# Designing an antibody Fv against ribosomal protein bS16

The target is bacterial small ribosomal subunit protein bS16.

Target (residues unprefixed): MVKIRLKRMGSKFRPVYKIVAADARAPRDGKIIEALGHYNPKTKELVLNKELVSKWLSLGAKPTDTVTSLLKKQK

Starting Fv (heavy chain H:, light chain L:, each numbered sequentially): VH: QVQLVQSGAEVRKPGASVTVSCKTSGYTFLDYNIVWVRQAPGQGLEWMGVILTRSDYPYFAQKFKGRVTLTRDTSTSTVFMELSSLRSDDTAIYYCARDYTGSSGGKPKLYTDFWGQGTLVTVSS VL: DIVMTQSPLSLPVTPGEAASISCRSSQSLLIYFGLILLDWYLQKPGQSPQLLIYLVSNRFTGVPHRFSGSGSGTEFTLKISRVEAEDVGVYYCMQKYKGHTFGQGTKVEIK

Folding the sequences together gives this model.
Amino acid sequence: MVKIRLKRMGSKFRPVYKIVAADARAPRDGKIIEALGHYNPKTKELVLNKELVSKWLSLGAKPTDTVTSLLKKQK
Amino acid sequence: QVQLVQSGAEVRKPGASVTVSCKTSGYTFLDYNIVWVRQAPGQGLEWMGVILTRSDYPYFAQKFKGRVTLTRDTSTSTVFMELSSLRSDDTAIYYCARDYTGSSGGKPKLYTDFWGQGTLVTVSS
Amino acid sequence: DIVMTQSPLSLPVTPGEAASISCRSSQSLLIYFGLILLDWYLQKPGQSPQLLIYLVSNRFTGVPHRFSGSGSGTEFTLKISRVEAEDVGVYYCMQKYKGHTFGQGTKVEIK
């Protein structure tokens, strides 16, 4: 099963996230299948590759609750 | 010219396995995925799965999980679909098709455009 | 699983007439980023399927302008403004928002 989830990047005090497609069996900090965007929770900057996100949703990938909330805010 | 050329027709007995090949040409193999769709005689289309050629990652419709294996050989630009534990209701024409995700000219493009010629697989006792 | 239901299943037409094929999804297709992941294919007799329309309304390269697609939510339509003899075959819609499912097909034939 593939998940669409956040992968932590940056430092402990300034976390930045990649939004990634990854196999659910892979370690959280392990290999990803594909990068789909990035999110900065401090600035609220969200950048999504909408075509790749749409591809993964069409393949049945399951976004985490956090990613689902981010997708719903995007227009 | 984009081409997807499939291997020839196959006959198998129930319980056997079959492999269908899909050789591609006329485009950059790793830039596109390969989907598989089948069609039982006189019936509609059924999506089976996809292989992401760049990452070598297969994804299957739930119905086919555990029976279908998708692999690719980048040196020959070829994808292989193996269906195991065959049953008589697996008799169908099996198609490979090229799948694109991206954008061009600012417009999103997500489609399955070029199809192979189909491979008849017959499962009979 | 999302079920796609086409209507009609058989559509005899006179050349030059308009034709309309409807496709209904069992769930509202969720819209992200202004995209609705629904495509239309034509399978002519004895041929592999060919892409006509992707993402509801986009004609694929080389598809005649007499073909148009529309819809949202659970209701989608393919229209052929003036049917030609070469348009005979079976038309399929396919959703690819949650999994991939085809409609059962609409056979268009000249009467």

All structures here, and all verdicts on whether a change helps binding, are computed rather than measured.

## Trial 1: H:T101V/H:L110I/L:K96T

Q: Is H:T101V/H:L110I/L:K96T predicted to hold the target more firmly than the starting design does?

A: No, about as firmly, so the start is kept. In CDR-H3, valine matches threonine's shape and keeps its contacts with the target's helical E51, L52 and K55, while H:I110 retains E51 but loses S54. In CDR-L3, L:T96 gains a backbone hydrogen bond with S58. Elsewhere, H:D99 forms a salt bridge with K55 and framework H:W47 leaves L59. Gains and losses may cancel.

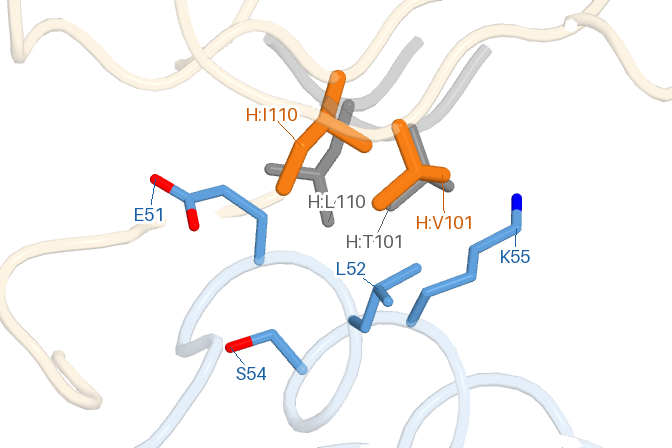
H:T101V and H:L110I beside E51, L52, S54 and K55, with old side chains gray, new ones orange and target residues blue. Throughout, dashed lines are the polar contacts of just the one model drawn; the text follows the consensus of the predictions, so the two can differ.

## Trial 2: H:Y57M

Q: Is H:Y57M predicted to be favourable or unfavourable for binding?

A: Strongly unfavourable, and it is dropped. The CDR-H2 tyrosine lies against V2, I33 and W56 and hydrogen-bonds to D23; with methionine, no reliable complex emerges. Methionine is hydrophobic too, so the loss probably reflects the missing flat ring, the hydroxyl, or both.

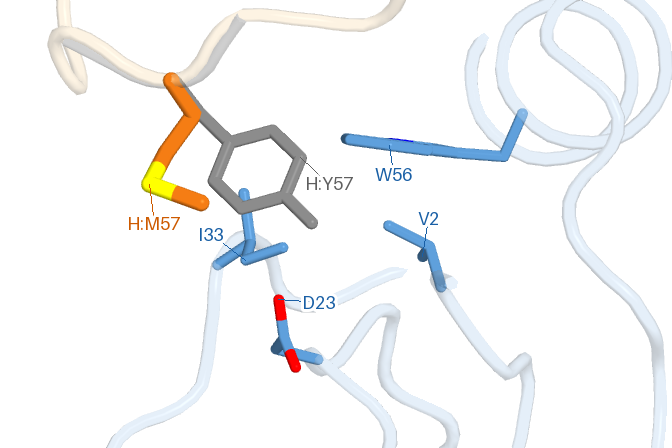
H:Y57M laid onto the earlier pose, near V2, D23, I33 and W56.

## Trial 3: H:T101I/L:F33L

Q: What would you anticipate for binding from H:T101I/L:F33L?

A: A large predicted decline, so neither change stays. H:T101 normally meets E51, L52 and K55, and L:F33 in CDR-L1 spans L48, K50, V53 and Q74. The variant cannot be placed with confidence. Leucine may cover too little of the ring's patch, but the two changes are not separated.

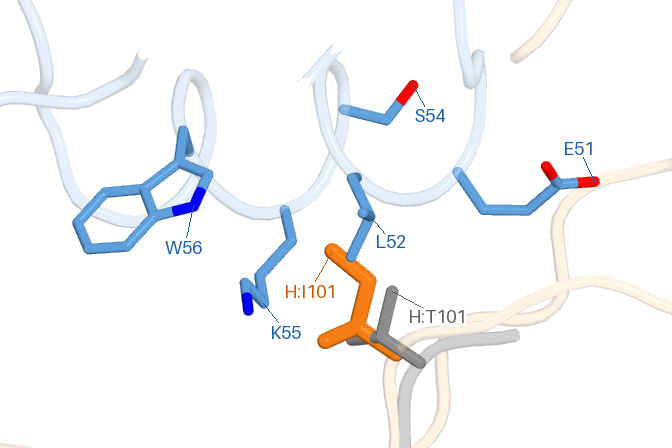
H:T101I laid onto the earlier pose, near E51, L52, S54, K55 and W56.

## Trial 4: L:L37I/L:Y97T/L:G99V

Q: Where does L:L37I/L:Y97T/L:G99V stand in predicted binding against the best design so far?

A: About level, and the start remains. In CDR-L1, L:I37 touches S54 more lightly than leucine does. In CDR-L3, L:T97 grazes L57 and S58 as tyrosine does, and L:V99 preserves the hydrogen bond to S58, which joins backbones and needs no side chain. H:Y59 trades its hydrogen bond to the L59 backbone for contact with W56.

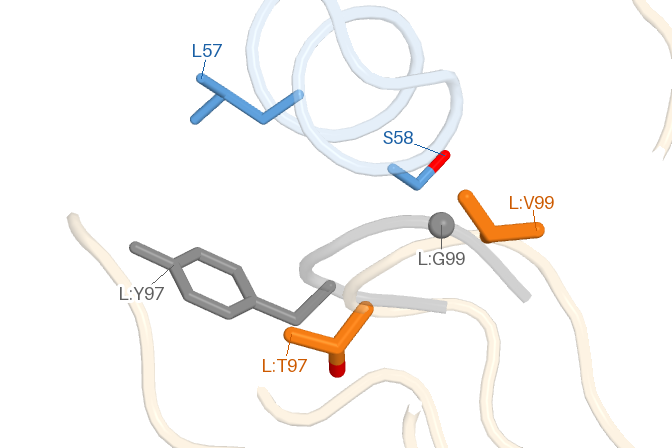
L:G99V and L:Y97T beside L57 and S58.

## Trial 5: L:K96S

Q: Does L:K96S leave the target bound more firmly in the model?

A: Yes, more firmly, and it becomes the best design so far. Lysine and serine both merely brush S58, so the contacts do not explain the gain. Removing a long, charged side chain may help CDR-L3 settle.

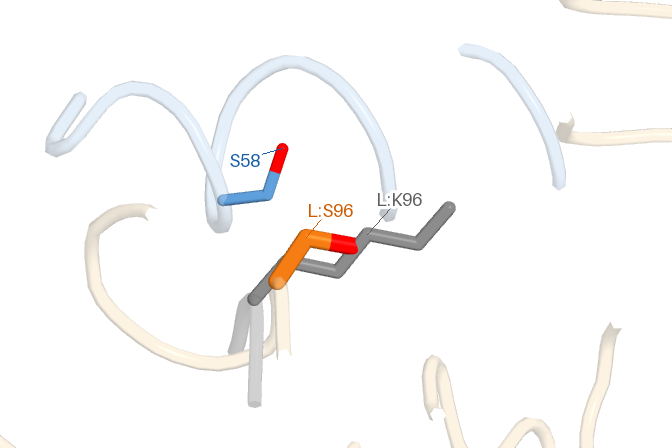
L:K96S beside S58.

## Trial 6: L:F33D/L:S96L

Q: Should L:F33D/L:S96L be favourable or unfavourable for binding?

A: Strongly unfavourable by prediction, with no dependable pose, and it is discarded. Aspartate replaces a ring with a charge beside hydrophobic L48 and V53, where shedding water would be costly. Leucine also adds bulk near S58, so either change could contribute.

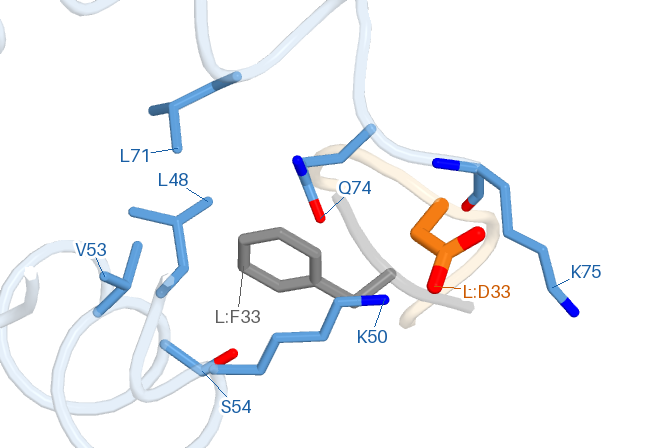
L:F33D near L48, K50, V53, S54, L71, Q74 and K75.

## Trial 7: H:T101V/H:L110I/L:Y97M

Q: If you tried H:T101V/H:L110I/L:Y97M, what binding outcome would you expect?

A: A predicted decline, so the L:K96S design stays. H:V101 still meets E51, L52 and K55, H:I110 still meets E51, and L:M97 skims L57 and S58 like the tyrosine. L:F33 even gains L71. These contacts leave the decline unexplained.

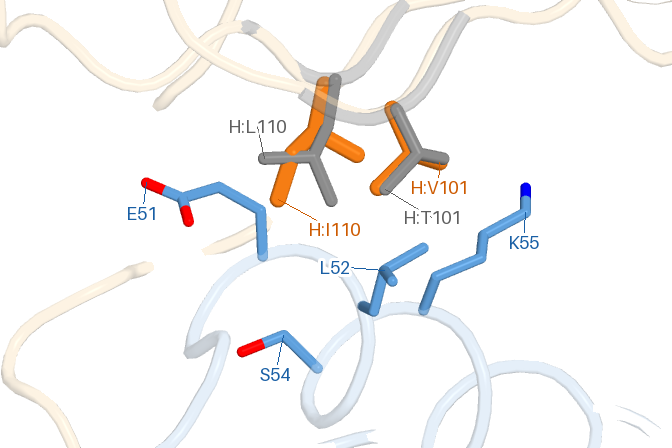
H:T101V and H:L110I beside E51, L52, S54 and K55.

## Trial 8: H:T101V/L:Y32F/L:S96K

Q: Where does the model place H:T101V/L:Y32F/L:S96K relative to the best design so far?

A: Far behind in predicted binding, and it is set aside. No trustworthy complex forms. The changes remove hydroxyls from H:T101 and from L:Y32, which rests against L57, L71 and K72, and undo the helpful L:K96S. H:V101 and L:K96 each allow a pose in earlier designs, so suspicion falls on L:Y32F or the combination.

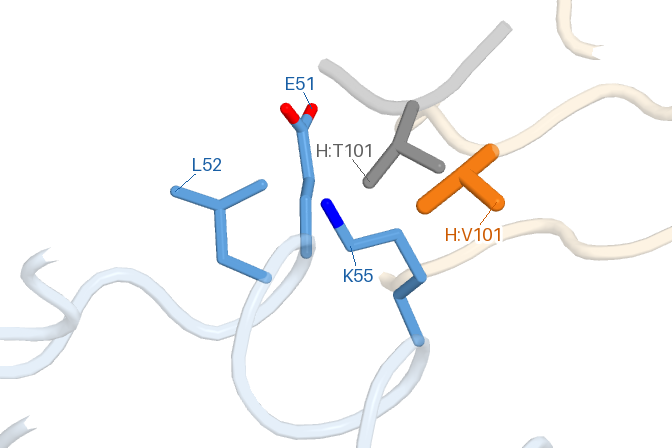
H:T101V near E51, L52 and K55.

## Trial 9: H:V50Y/L:S96P/L:G99Y

Q: Is H:V50Y/L:S96P/L:G99Y expected to grip the target more firmly?

A: No, far less firmly in the prediction, and none of it is kept. The pose becomes uncertain. Tyrosines replace H:V50, a CDR-H2 residue against L59, and L:G99, whose backbone bonds to S58. Their rings may crowd the target helix, while proline at L:96 may distort CDR-L3.

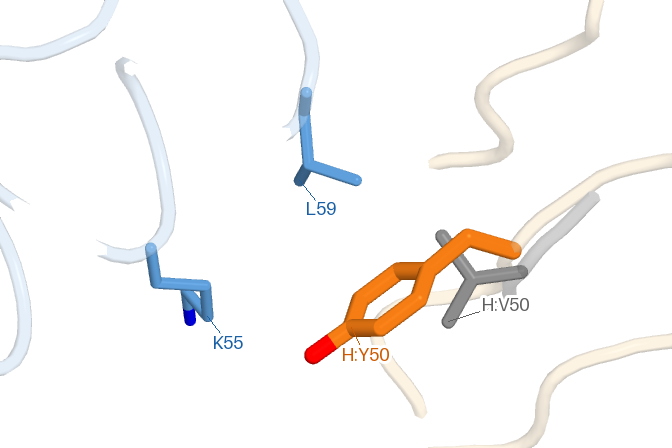
H:V50Y near K55 and L59.

## Trial 10: H:D99Y/L:H100I

Q: Is the computed effect of H:D99Y/L:H100I on binding favourable or unfavourable?

A: Strongly unfavourable, so the pair is dropped. In the best design so far, H:D99 of CDR-H3 forms a salt bridge with K55, and L:H100 of CDR-L3 contacts S58 and L59. The variant has no convincing placement. Losing the charge pair, the histidine ring's fit, or both could account for this.

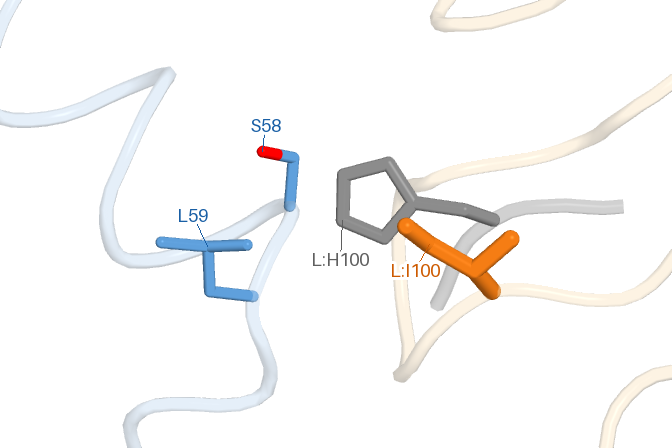
L:H100I near S58 and L59.

## Trial 11: H:L110I/H:Y111G

Q: What would you expect H:L110I/H:Y111G to do to binding?

A: A steep predicted decline, with no reliable pose, and it is not retained. Isoleucine at H:110 keeps the E51 contact in earlier trials, which hints at H:Y111G. The tyrosine has no steady target contact, but it may brace CDR-H3 in a way that flexible glycine cannot.

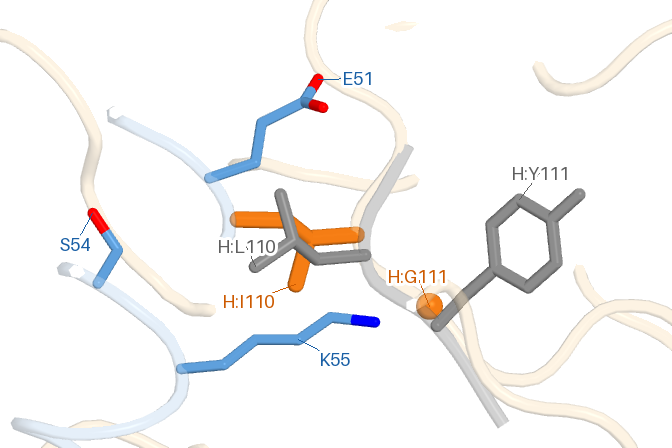
H:L110I and H:Y111G near E51, S54 and K55.

## Trial 12: H:S55Q/H:P108S/H:L110I

Q: How does H:S55Q/H:P108S/H:L110I compare with the best design so far in modelled binding?

A: It is ahead, and all three changes carry forward. In CDR-H2, H:S55 only grazes I33, whereas the longer glutamine lies against the strand residues I33 and E34 and hydrogen-bonds to E34. H:S108 keeps proline's contact with E51 and adds a hydrogen bond, while H:I110 stays against E51. L:L35 gains K50, though H:W47 and H:V50 leave L59. Giving two acidic residues hydrogen-bond partners plausibly helps, but no change is isolated.

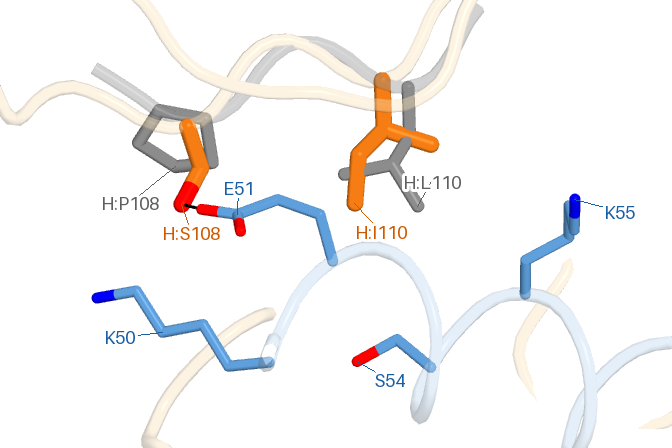
H:L110I and H:P108S beside K50, E51, S54 and K55.

## Trial 13: H:Q55N/L:L37Y

Q: Does H:Q55N/L:L37Y give a firmer predicted hold on the target?

A: No, a weaker one, so the trial 12 design stays. The shorter asparagine loses E34, keeping I33 and bonding to its backbone. L:Y37 turns a faint touch on S54 into close contact and a hydrogen bond, but L:I31 loses S54, L:Y32 loses L71 and L:L35 loses K50. The ring may displace its CDR-L1 neighbours, costing more than it adds.

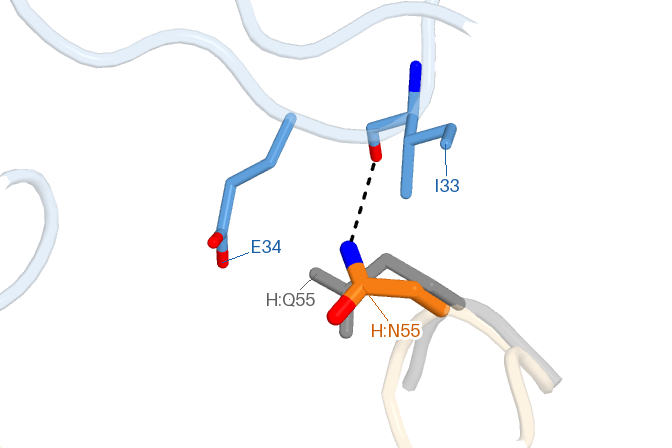
H:Q55N beside I33 and E34.

## Trial 14: L:I36T/L:Y97M

Q: Is L:I36T/L:Y97M predicted to favour or disfavour binding?

A: Neither; it looks neutral and is not adopted. L:36 in CDR-L1 has no lasting target contact as either residue, and L:97 only skims L57 and S58 before and after. Neither side chain appears to carry much of the interface.

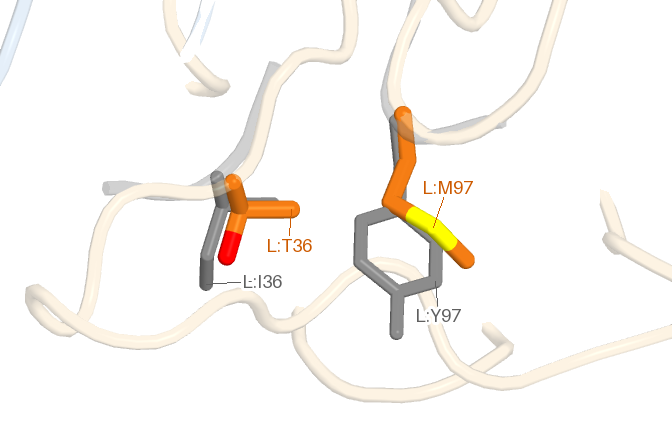
L:Y97M and L:I36T, with no target residue close enough to draw.

## Trial 15: L:I31N/L:Y97M

Q: What binding outcome would you anticipate with L:I31N/L:Y97M?

A: A predicted improvement, and both changes carry forward. In CDR-L1, asparagine replaces isoleucine's nonpolar contact with S54 by a hydrogen bond, a natural match for a serine. L:F33 gains L71 and L:L35 loses K50. L:M97 again only brushes L57 and S58. Given trial 14, L:I31N is the likelier source of the gain, though it is never tested alone.

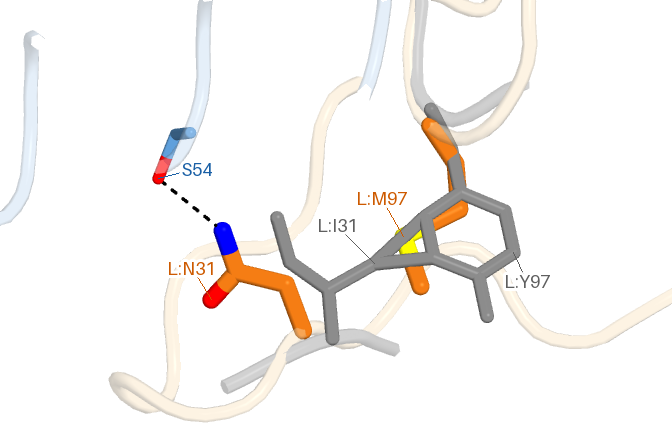
L:I31N and L:Y97M, with S54.

## Trial 16: H:S103R

Q: Where does H:S103R stand against the best design so far in computed binding?

A: About level, so serine stays. This CDR-H3 serine scarcely reaches E51, whereas arginine lies against it and forms a salt bridge. The cost of desolvating the charges and ordering a long side chain may offset the new interaction.

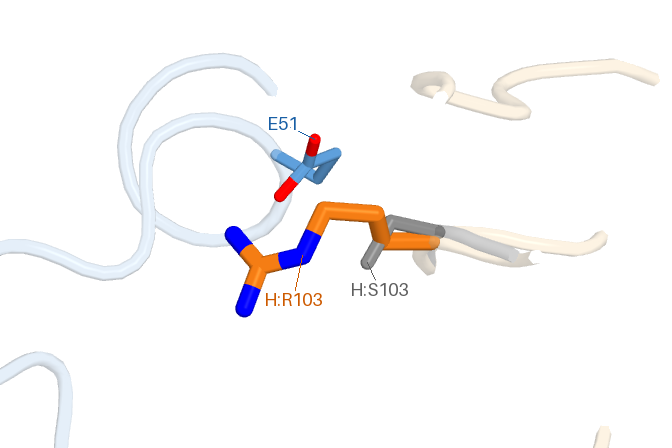
H:S103R beside E51.

## Trial 17: H:N33S/H:T101I/L:Y32H

Q: Is H:N33S/H:T101I/L:Y32H predicted to bind more firmly than the best design so far?

A: No, less firmly, and it is dropped. H:S33 in CDR-H1 loses asparagine's slight touch on K55, while H:I101 keeps E51, L52 and K55. L:H32 gives up tyrosine's contacts with L57, L71 and K72 and only grazes K75, the likeliest cause. That H:I101 allows a pose here also points toward L:F33L in trial 3.

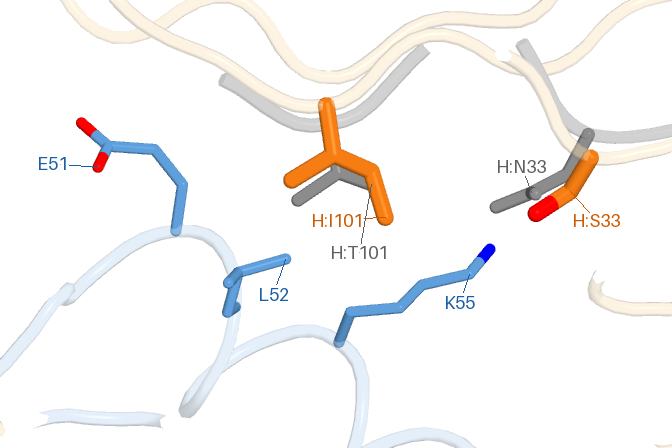
H:T101I and H:N33S near E51, L52 and K55.

## The final design

The overall best comes from trial 15 and carries H:S55Q/H:P108S/H:L110I/L:I31N/L:K96S/L:Y97M. Its modelled interface is confident, and its predicted binding is far better than the start's.

Final sequence: VH: QVQLVQSGAEVRKPGASVTVSCKTSGYTFLDYNIVWVRQAPGQGLEWMGVILTRQDYPYFAQKFKGRVTLTRDTSTSTVFMELSSLRSDDTAIYYCARDYTGSSGGKSKIYTDFWGQGTLVTVSS VL: DIVMTQSPLSLPVTPGEAASISCRSSQSLLNYFGLILLDWYLQKPGQSPQLLIYLVSNRFTGVPHRFSGSGSGTEFTLKISRVEAEDVGVYYCMQSMKGHTFGQGTKVEIK

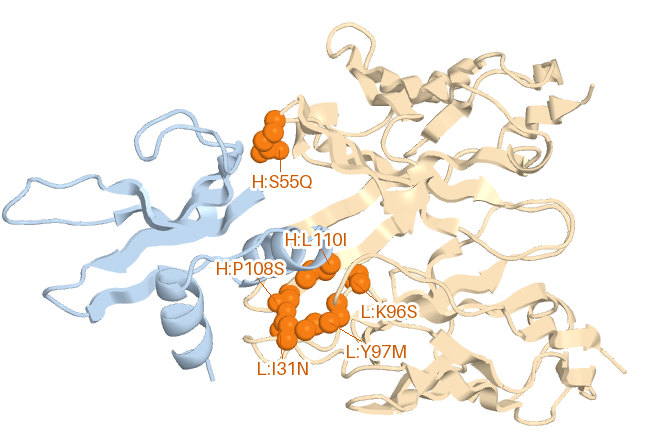
The final complex, with the target pale blue, the binder pale orange and side chains that differ from the start as orange spheres.

## What this target wants from a binder

The predictions favor aromatic rings on the target's hydrophobic patches: H:Y57 on V2, I33 and W56; L:F33 on L48, V53 and L71; and L:Y32 on L57, L71 and K72. Every variant replacing one of these fares worse, although only H:Y57 is changed alone. H:L52 against K55 and W56, H:Y59 against L59, H:T101 against E51, L52 and K55, and H:I110 against E51 complete the packing.

For the polar residues, the predictions favor neutral hydrogen-bonding partners of suitable length: H:Q55 for E34, H:S108 for E51 and L:N31 for S54. They also favor serine over lysine at L:96, and the backbone bond from L:99 to S58 persists with glycine or valine.

Combined changes suggest avoiding large rings at H:50, L:37 and L:99, a charge at L:33, glycine at H:111, and the joint loss of H:D99 and L:H100. An added contact is not enough by itself: the extra salt bridge to E51 brings no clear predicted gain.